# Design review: a minibinder for a Rhodocyclales STAS/SEC14 domain-containing protein

The starting design is a helical minibinder of 66 residues that lays its second and third helices against a largely helical face of a STAS/SEC14 domain-containing protein from Rhodocyclales.

Target sequence: MSYEIIWEPRGVVKRYFGHVTSADMVQSVTDVEGNPRFDDLRYVINDFLAIDDISSSQKDVDDISVLDKGASFTNPQIRIAVVTISPDVTALATAYAESSMNAYPTKIFASLSEARSWLDAPEQA

Starting design: MSEEREKLLEEILELLRDSDDESVARAFIRLQEWIDEKEKDNDEEEIEKVLEGFIQYLKRRKKNRR

Co-folded model of the target and the binder:
């Protein structure tokens, strides 16, 4: 297993480490979306700072987008932060954020501190 | 409406009948509003993908409530 899920009162932190596969990312999505607390969430932090490598697949990004779109009908209030300095993770997160099926505002940060600053700000424009 | 969309919607209604969850019932209303908007674009394939995603979500939710 190459991730852990840390529940917070209003969000979750998914901390990834080691070799992260597309299957790991999809499983982390289904773990969170199937949890009874999902409708209480307002953010997800995907922390990739401790990974060694990530297997990339555009098909898997599309699968995650479909899953998140379905879940957004019960909870449309999630913001997604991706914390990374990896070009590979940045490419995957960008593809997700730009997907025509994208359900959640998504931003990429180089540090957890920057991500938390964004999540503490009001979400409206 | 396509025959495939009708089958997907029937499956959603079955899953909703098994649920006492008011947020899921309201989510179905939001889904219907989204479908109405997407029909203006005549994008049946996208609608079907999203309905399949919602079915998967409802099935996971049902599993975790038991």
């Amino acid at each position: 297993m190459s991730y852990e899920i840390i529940w917070e009162p209003r969000g979750v932190v998914k901390r990834y480490f080691g070799h992260v596969t597309s299957a790991d990312m999809v499983q982390s999505v289904t773990d969170v979306e199937g949890n009874p607390r999902f409708d209480d969430l307002r953010y997800v932090i995907n922390d990739f700072l401790a990974i060694d490598d990530i297997s990339s697949s555009q098909k898997d990004v599309d699968d995650i987008s479909v899953l998140d779109k379905g879940a957004s009908f019960t909870n449309p209030q999630i913001r997604i932060a991706v914390v990374t300095i990896s070009p590979d993770v940045t490419a995957l997160a960008t593809a997700y954020a730009e997907s025509s099926m994208n359900a959640y505002p998504t931003k990429i940060f180089a540090s957890l501190s920057e991500a938390r600053s964004w999540l503490d700000a009001p979400e409206q424009a | 409406m396509s025959e495939e969309r009708e089958k997907l919607l029937e499956e959603i209604l079955e899953l909703l009948r098994d649920s006492d969850d008011e947020s899921v019932a309201r989510a179905f209303i939001r889904l219907q509003e989204w479908i109405d908007e997407k029909e203006k674009d005549n994008d049946e394939e996208e609608i079907e993908k999203v309905l399949e995603g919602f079915i998967q979500y409802l099935k996971r939710r049902k599993k975790n409530r038991r």

Binder residues A27, L31, W34, V50 and F54 gather around the target's F73. Further along helix 3, Y57 lies against the target's F38, G70 and A71, while R60 and R61 form salt bridges with its E33 and D39, respectively. All structures here, and all verdicts on whether a replacement strengthens, weakens or maintains binding, come from computation rather than measurement.

1. The first candidate makes the replacement K49R in helix 3 and ranks level with the starting design, which remains the current lead. Lysine rests against the target's M101, whereas arginine only grazes M101 and V66. Neither hydrophobic neighbour offers a partner for a positive charge, which may be why the exchange matters little.

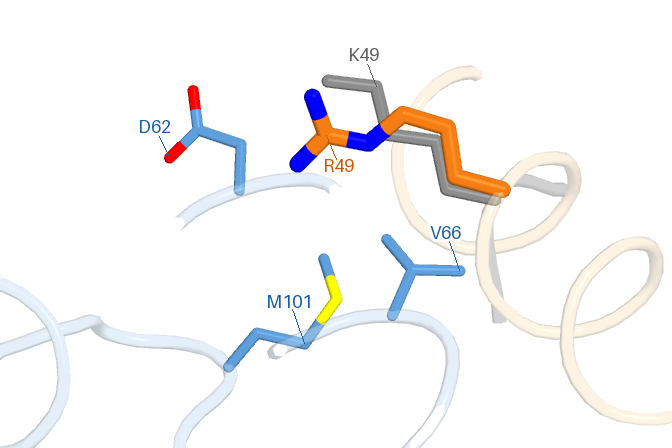
K49R beside target D62, V66 and M101, with the old side chain in gray, the new one in orange and target residues in blue. Dashes in these pictures mark polar contacts in a single prediction; a bond that most other predictions lack is treated as absent in the text.

2. Combining L31A and W34A in helix 2 with N64D in helix 3 ranks lower. In the current lead, L31 and W34 cover the target's F73, W34 also meets its K69, and N64 hydrogen-bonds to the backbone of its G34. The candidate cannot be placed reliably on the target. Lost hydrophobic cover is a plausible cause, though the aspartate may contribute.

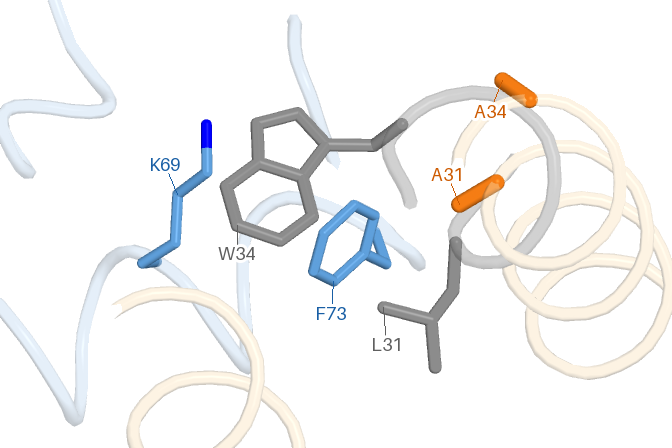
W34A and L31A near target K69 and F73, with the candidate laid onto the earlier pose.

3. With I47V alone, in helix 3, the design ranks far lower. I47 has no consistent contact with the target, and the valine version finds no dependable binding position. Contacts do not explain the drop; the missing methyl group might matter to the binder's own packing.

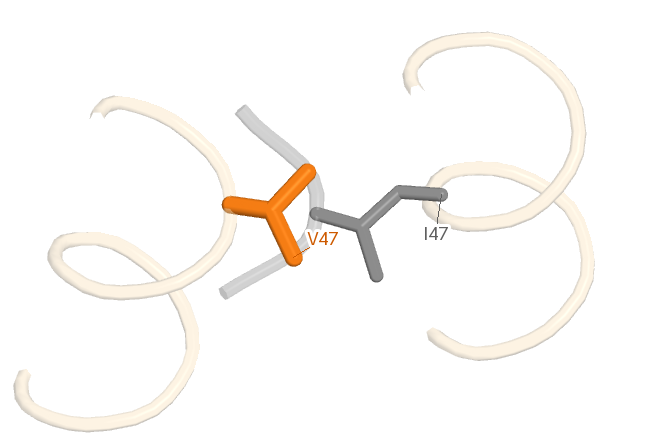
I47V, with no target residue close enough to be drawn.

4. The loop replacement D20G ranks far lower. D20 also lacks a regular partner on the target, and again the candidate's placement is uncertain. Glycine may loosen the loop leading into helix 2, but the interface itself offers no explanation.

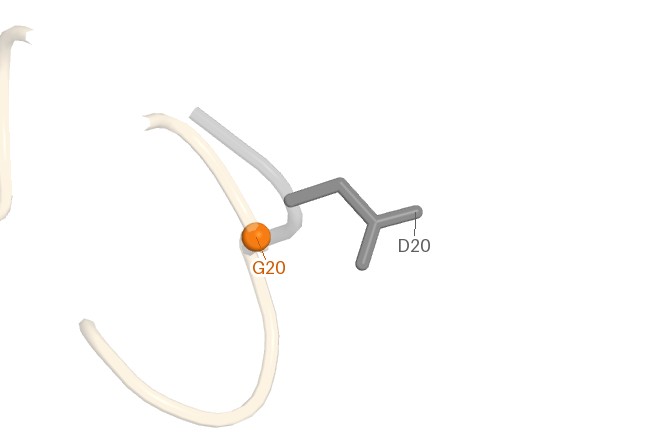
D20G laid onto the earlier pose, with no target residue near enough to show.

5. A candidate carrying K49L, F54Y and R60N, all in helix 3, ranks far higher and becomes the current lead. L49 lies against the target's V66, a hydrophobic match, where lysine met its M101. Y54 keeps the ring contacts with target G70 and F73 and adds a hydrogen bond to T74. N60 gives up the salt bridge with target E33 and hydrogen-bonds to the backbone of T30. Elsewhere, the binder's R30 bonds to the target backbone at T74 and its R65 reaches target P36 and D39, while its A27 loses contact. No single replacement can be credited, and all three carry forward.

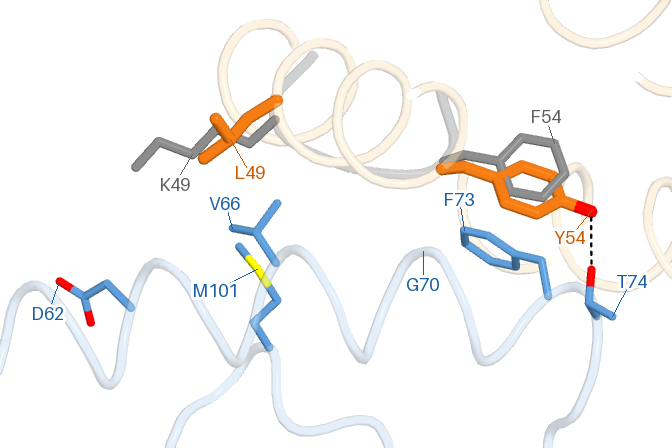
F54Y and K49L among target D62, V66, G70, F73, T74 and M101.

6. L58T, in helix 3, leaves the ranking essentially unchanged and is not kept. Neither side chain holds a contact with the target. The binder's S23 and A27 gain contacts while R30, L49 and Y54 lose some, shifts that may roughly cancel.

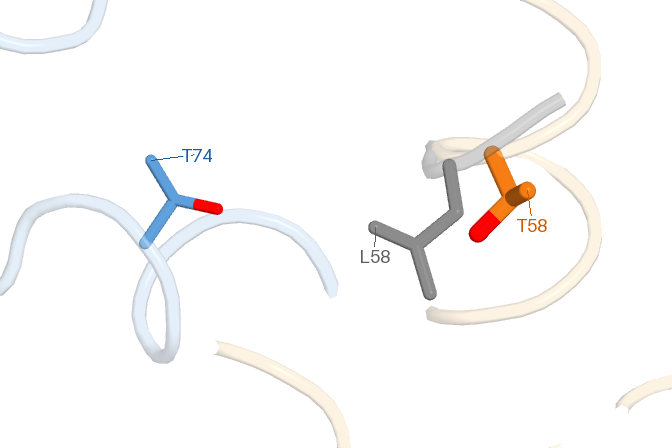
L58T near target T74.

7. Together, L31K in helix 2 and Y54Q and N60D in helix 3 rank far lower. The binder adopts a different pose. Position 31 leaves the target's F73 and pairs with its E33, position 54 leaves the same ring for its V66, and D60 trades the backbone bond at target T30 for a salt bridge with K59. The new charge pairs apparently cannot make up for stripping hydrophobic side chains from around F73.

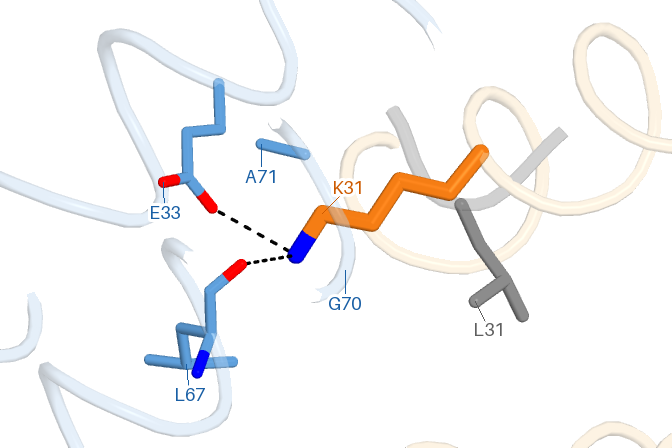
L31K with target E33, L67, G70 and A71, the old binder laid onto the new pose.

8. The single replacement V50E, in helix 3, ranks far below the current lead. Valine sits among the target's K69, F73 and M101. Glutamate still meets K69 and M101 but loses F73, and forms no salt bridge with the lysine. The likely cost is a charge placed in a nonpolar site, which contacts regained by the binder's A27 and Y57 do not offset.

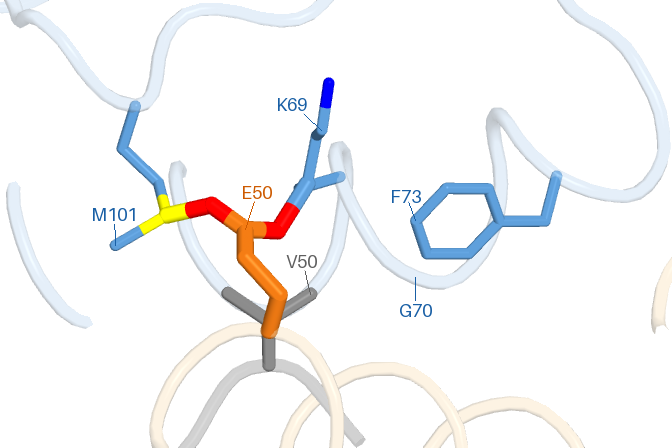
V50E among target K69, G70, F73 and M101.

9. Y57H, also in helix 3, ranks higher and is carried forward. Tyrosine in the current lead touches target E33, F38, A71 and T74. Histidine keeps the last three, adds G70 and hydrogen-bonds to T74. The smaller ring seems to fit this site better while bringing a polar atom within reach of the threonine. Here the gain belongs to one replacement.

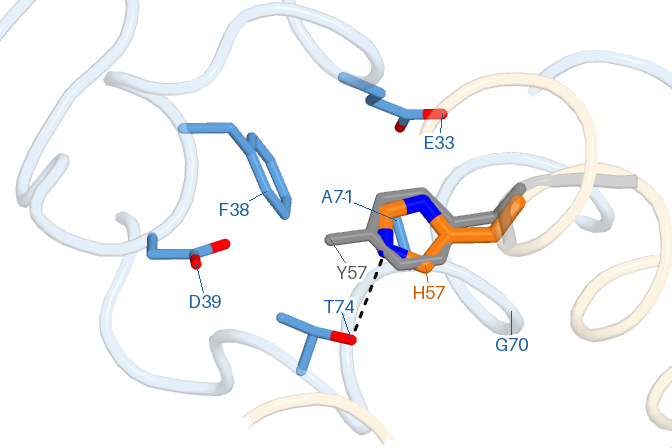
Y57H with target E33, F38, D39, G70, A71 and T74.

10. Pairing R30S in helix 2 with L49F in helix 3 makes no appreciable difference to the rank, so the current lead stands. R30 lies against target F73 and P76 and bonds to the F73 backbone, whereas serine only brushes F73. Position 49 exchanges contact with target M101 for a glancing touch on V66. Neither original contact appears essential.

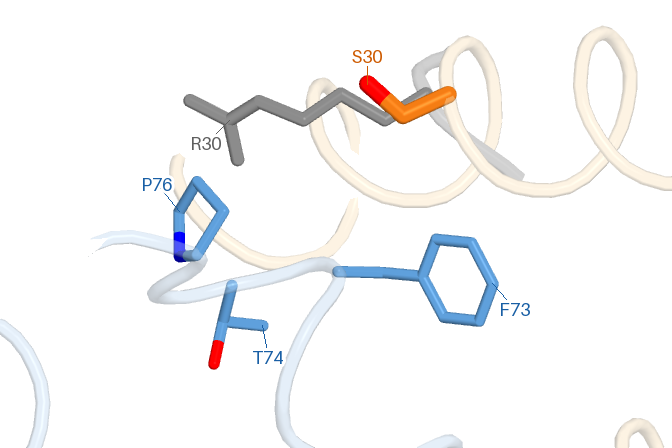
R30S beside target F73, T74 and P76.

11. A27Q in helix 2 with R61K in helix 3 ranks on a par with the current lead and is not adopted. Glutamine meets target F73 and T74 as alanine does, and lysine preserves the salt bridge to target D39. The binder's R65 loses its hold on P36 and D39, suggesting that one positive partner for that aspartate can suffice.

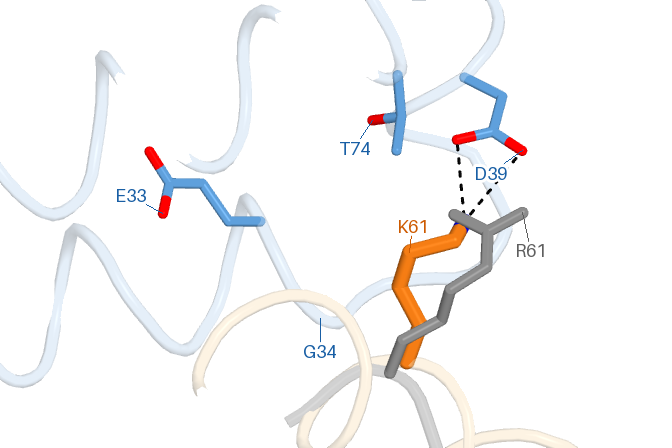
R61K near target E33, G34, D39 and T74.

12. The candidate with V24Y in helix 2 and E46K and R61Y in helix 3 ranks lower. Position 24 stays out of the interface. K46 hydrogen-bonds to target S100 and sits more firmly against M101 than glutamate does. Y61 touches target T74 and replaces the salt bridge to D39 with a hydrogen bond. Losing that charge pair may outweigh the added contacts, though its effect is not isolated.

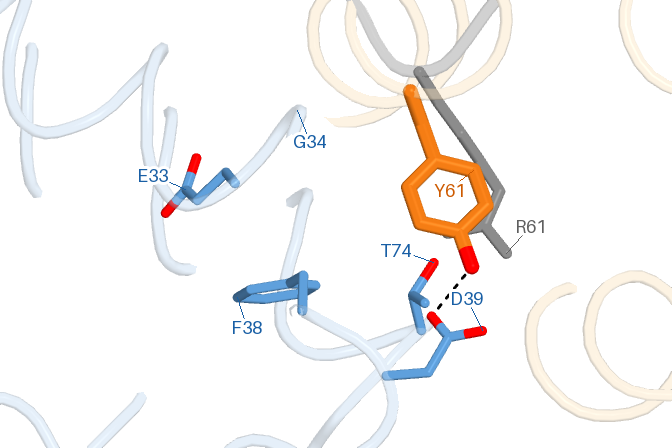
R61Y with target E33, G34, F38, D39 and T74.

13. Y54W and H57R, both in helix 3, rank far lower. Tryptophan extends beyond target G70 and F73 to V66 and K69. Arginine retains histidine's partners and adds others, including a salt bridge with target D39. However, the pose shifts, and the binder's R30, L49 and N60 lose contacts. The larger side chains probably crowd the interface and push the binder out of position.

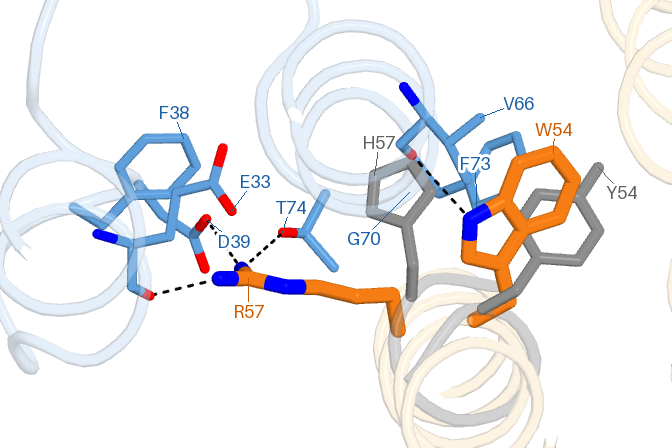
H57R and Y54W with target E33, F38, D39, V66, G70, F73 and T74, the old binder laid onto the new pose.

14. With R30V in helix 2 and R65E in the C-terminal tail, the design ranks far lower. Valine still touches target F73 but loses the backbone hydrogen bond and P76. R65 meets target P36 and pairs with D39, while glutamate has no lasting partner. Since serine is tolerated at position 30 in candidate 10, the charge reversal near the acidic D39 is the likelier cause, although valine may also suit the helix poorly.

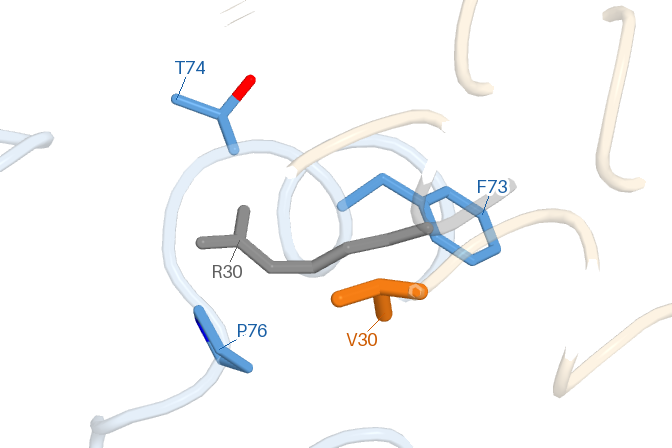
R30V beside target F73, T74 and P76.

15. A27H, in helix 2, ranks alongside the current lead, which is retained. Histidine touches target F73 and T74 just as alanine does. The position seems to have room for a ring without gaining anything from it.

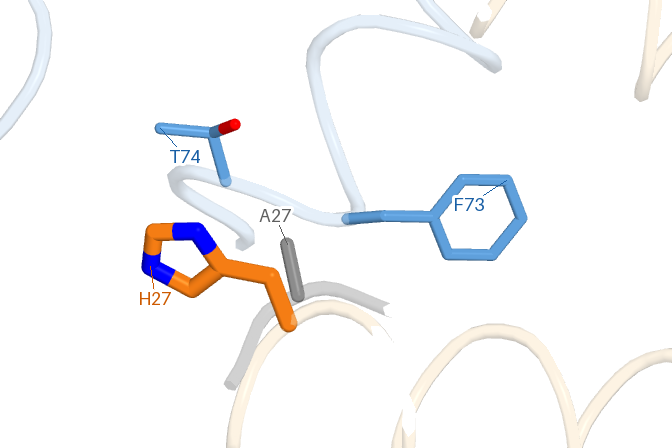
A27H next to target F73 and T74.

16. Introducing L31F in helix 2 and N60R in helix 3 lowers the rank. Phenylalanine keeps leucine's contact with target F73. Arginine lies along target T30 and G34 but loses asparagine's backbone hydrogen bond, and the starting salt bridge with E33 does not return. Read with candidate 5, this suggests a preference for asparagine, though position 60 changes alone in neither.

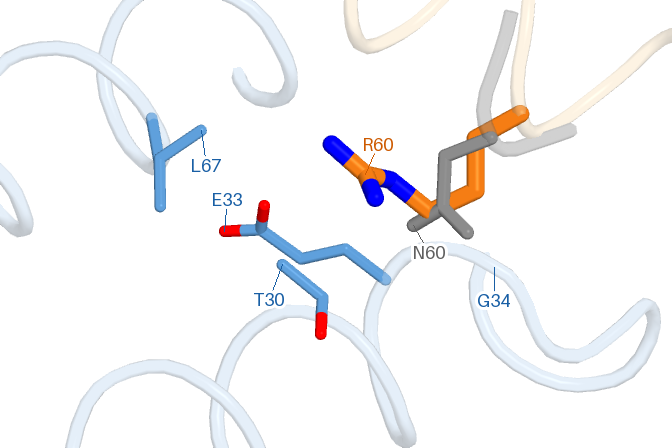
N60R among target T30, E33, G34 and L67.

17. S23Q in helix 2 with Y54F in helix 3 ranks higher, and both enter the current lead. Serine only skims target D39, and glutamine skims both D39 and T74. Phenylalanine, the starting residue at 54, meets target G70 and F73 as tyrosine does, while the binder's H57 gains contact with target E33. Tyrosine's hydrogen bond to T74 is already absent by this stage, so removing an unpaired hydroxyl may help. The contacts do not settle which replacement matters.

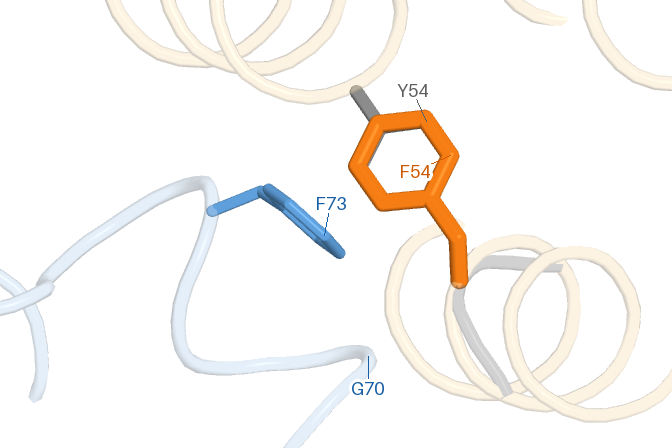
Y54F against target G70 and F73.

18. The rank holds steady with A27G, in helix 2, and alanine is kept. Glycine makes only faint contact with target F73 and T74. The binder's Q23 settles against target D39, while its D21 comes unfavorably close to that same negative charge. Alanine's methyl group appears to contribute little.

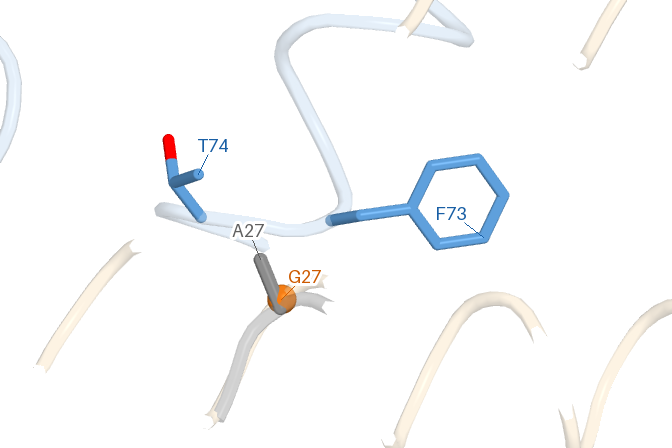
A27G beside target F73 and T74.

The best design overall is candidate 17, which differs from the start by S23Q, K49L, Y57H and R60N. It ranks far higher than the starting design in predicted binding, and its interface is modelled with confidence.

Final design: MSEEREKLLEEILELLRDSDDEQVARAFIRLQEWIDEKEKDNDEEEIELVLEGFIQHLKNRKKNRR

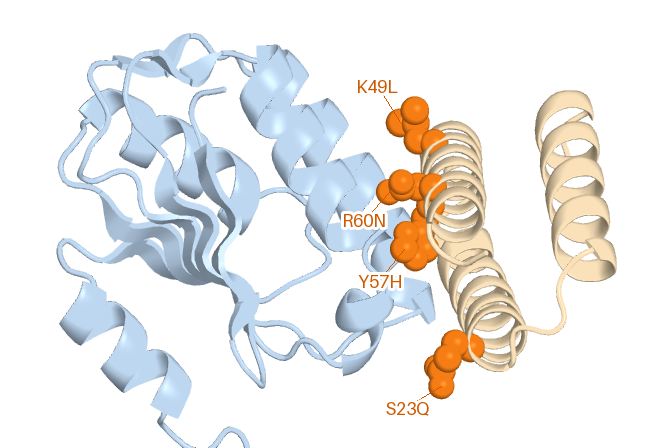
The final complex, with the target in pale blue, the binder in pale orange and side chains that differ from the start as orange spheres.

The predictions favor a hydrophobic cradle for the target's F73, built from binder L31, W34, V50 and F54. V50 provides the cleanest evidence, since glutamate there is very costly on its own. Position 54 accepts phenylalanine or tyrosine. Next to this cradle, histidine is favored over tyrosine at 57, where it fits against target F38, G70 and A71 and hydrogen-bonds to T74.

Toward the binder's C-terminus, the favored chemistry is polar: asparagine at 60 to meet the backbone of target T30, and positive side chains at 61 and 65 facing target D39. The edges are more permissive. Binder position 27 tolerates glycine, glutamine and histidine as well as alanine, and position 49 carries leucine near target V66 and M101 without appearing to need that exact shape.

The predictions argue against small or charged residues in the cradle, added bulk at 54 and 57 together, and loss of positive charge near target D39, though much of this rests on combined replacements. The binder's D20 and I47 are also best left alone: neither has a lasting contact with the target, yet the replacement tried at each sharply lowers predicted binding.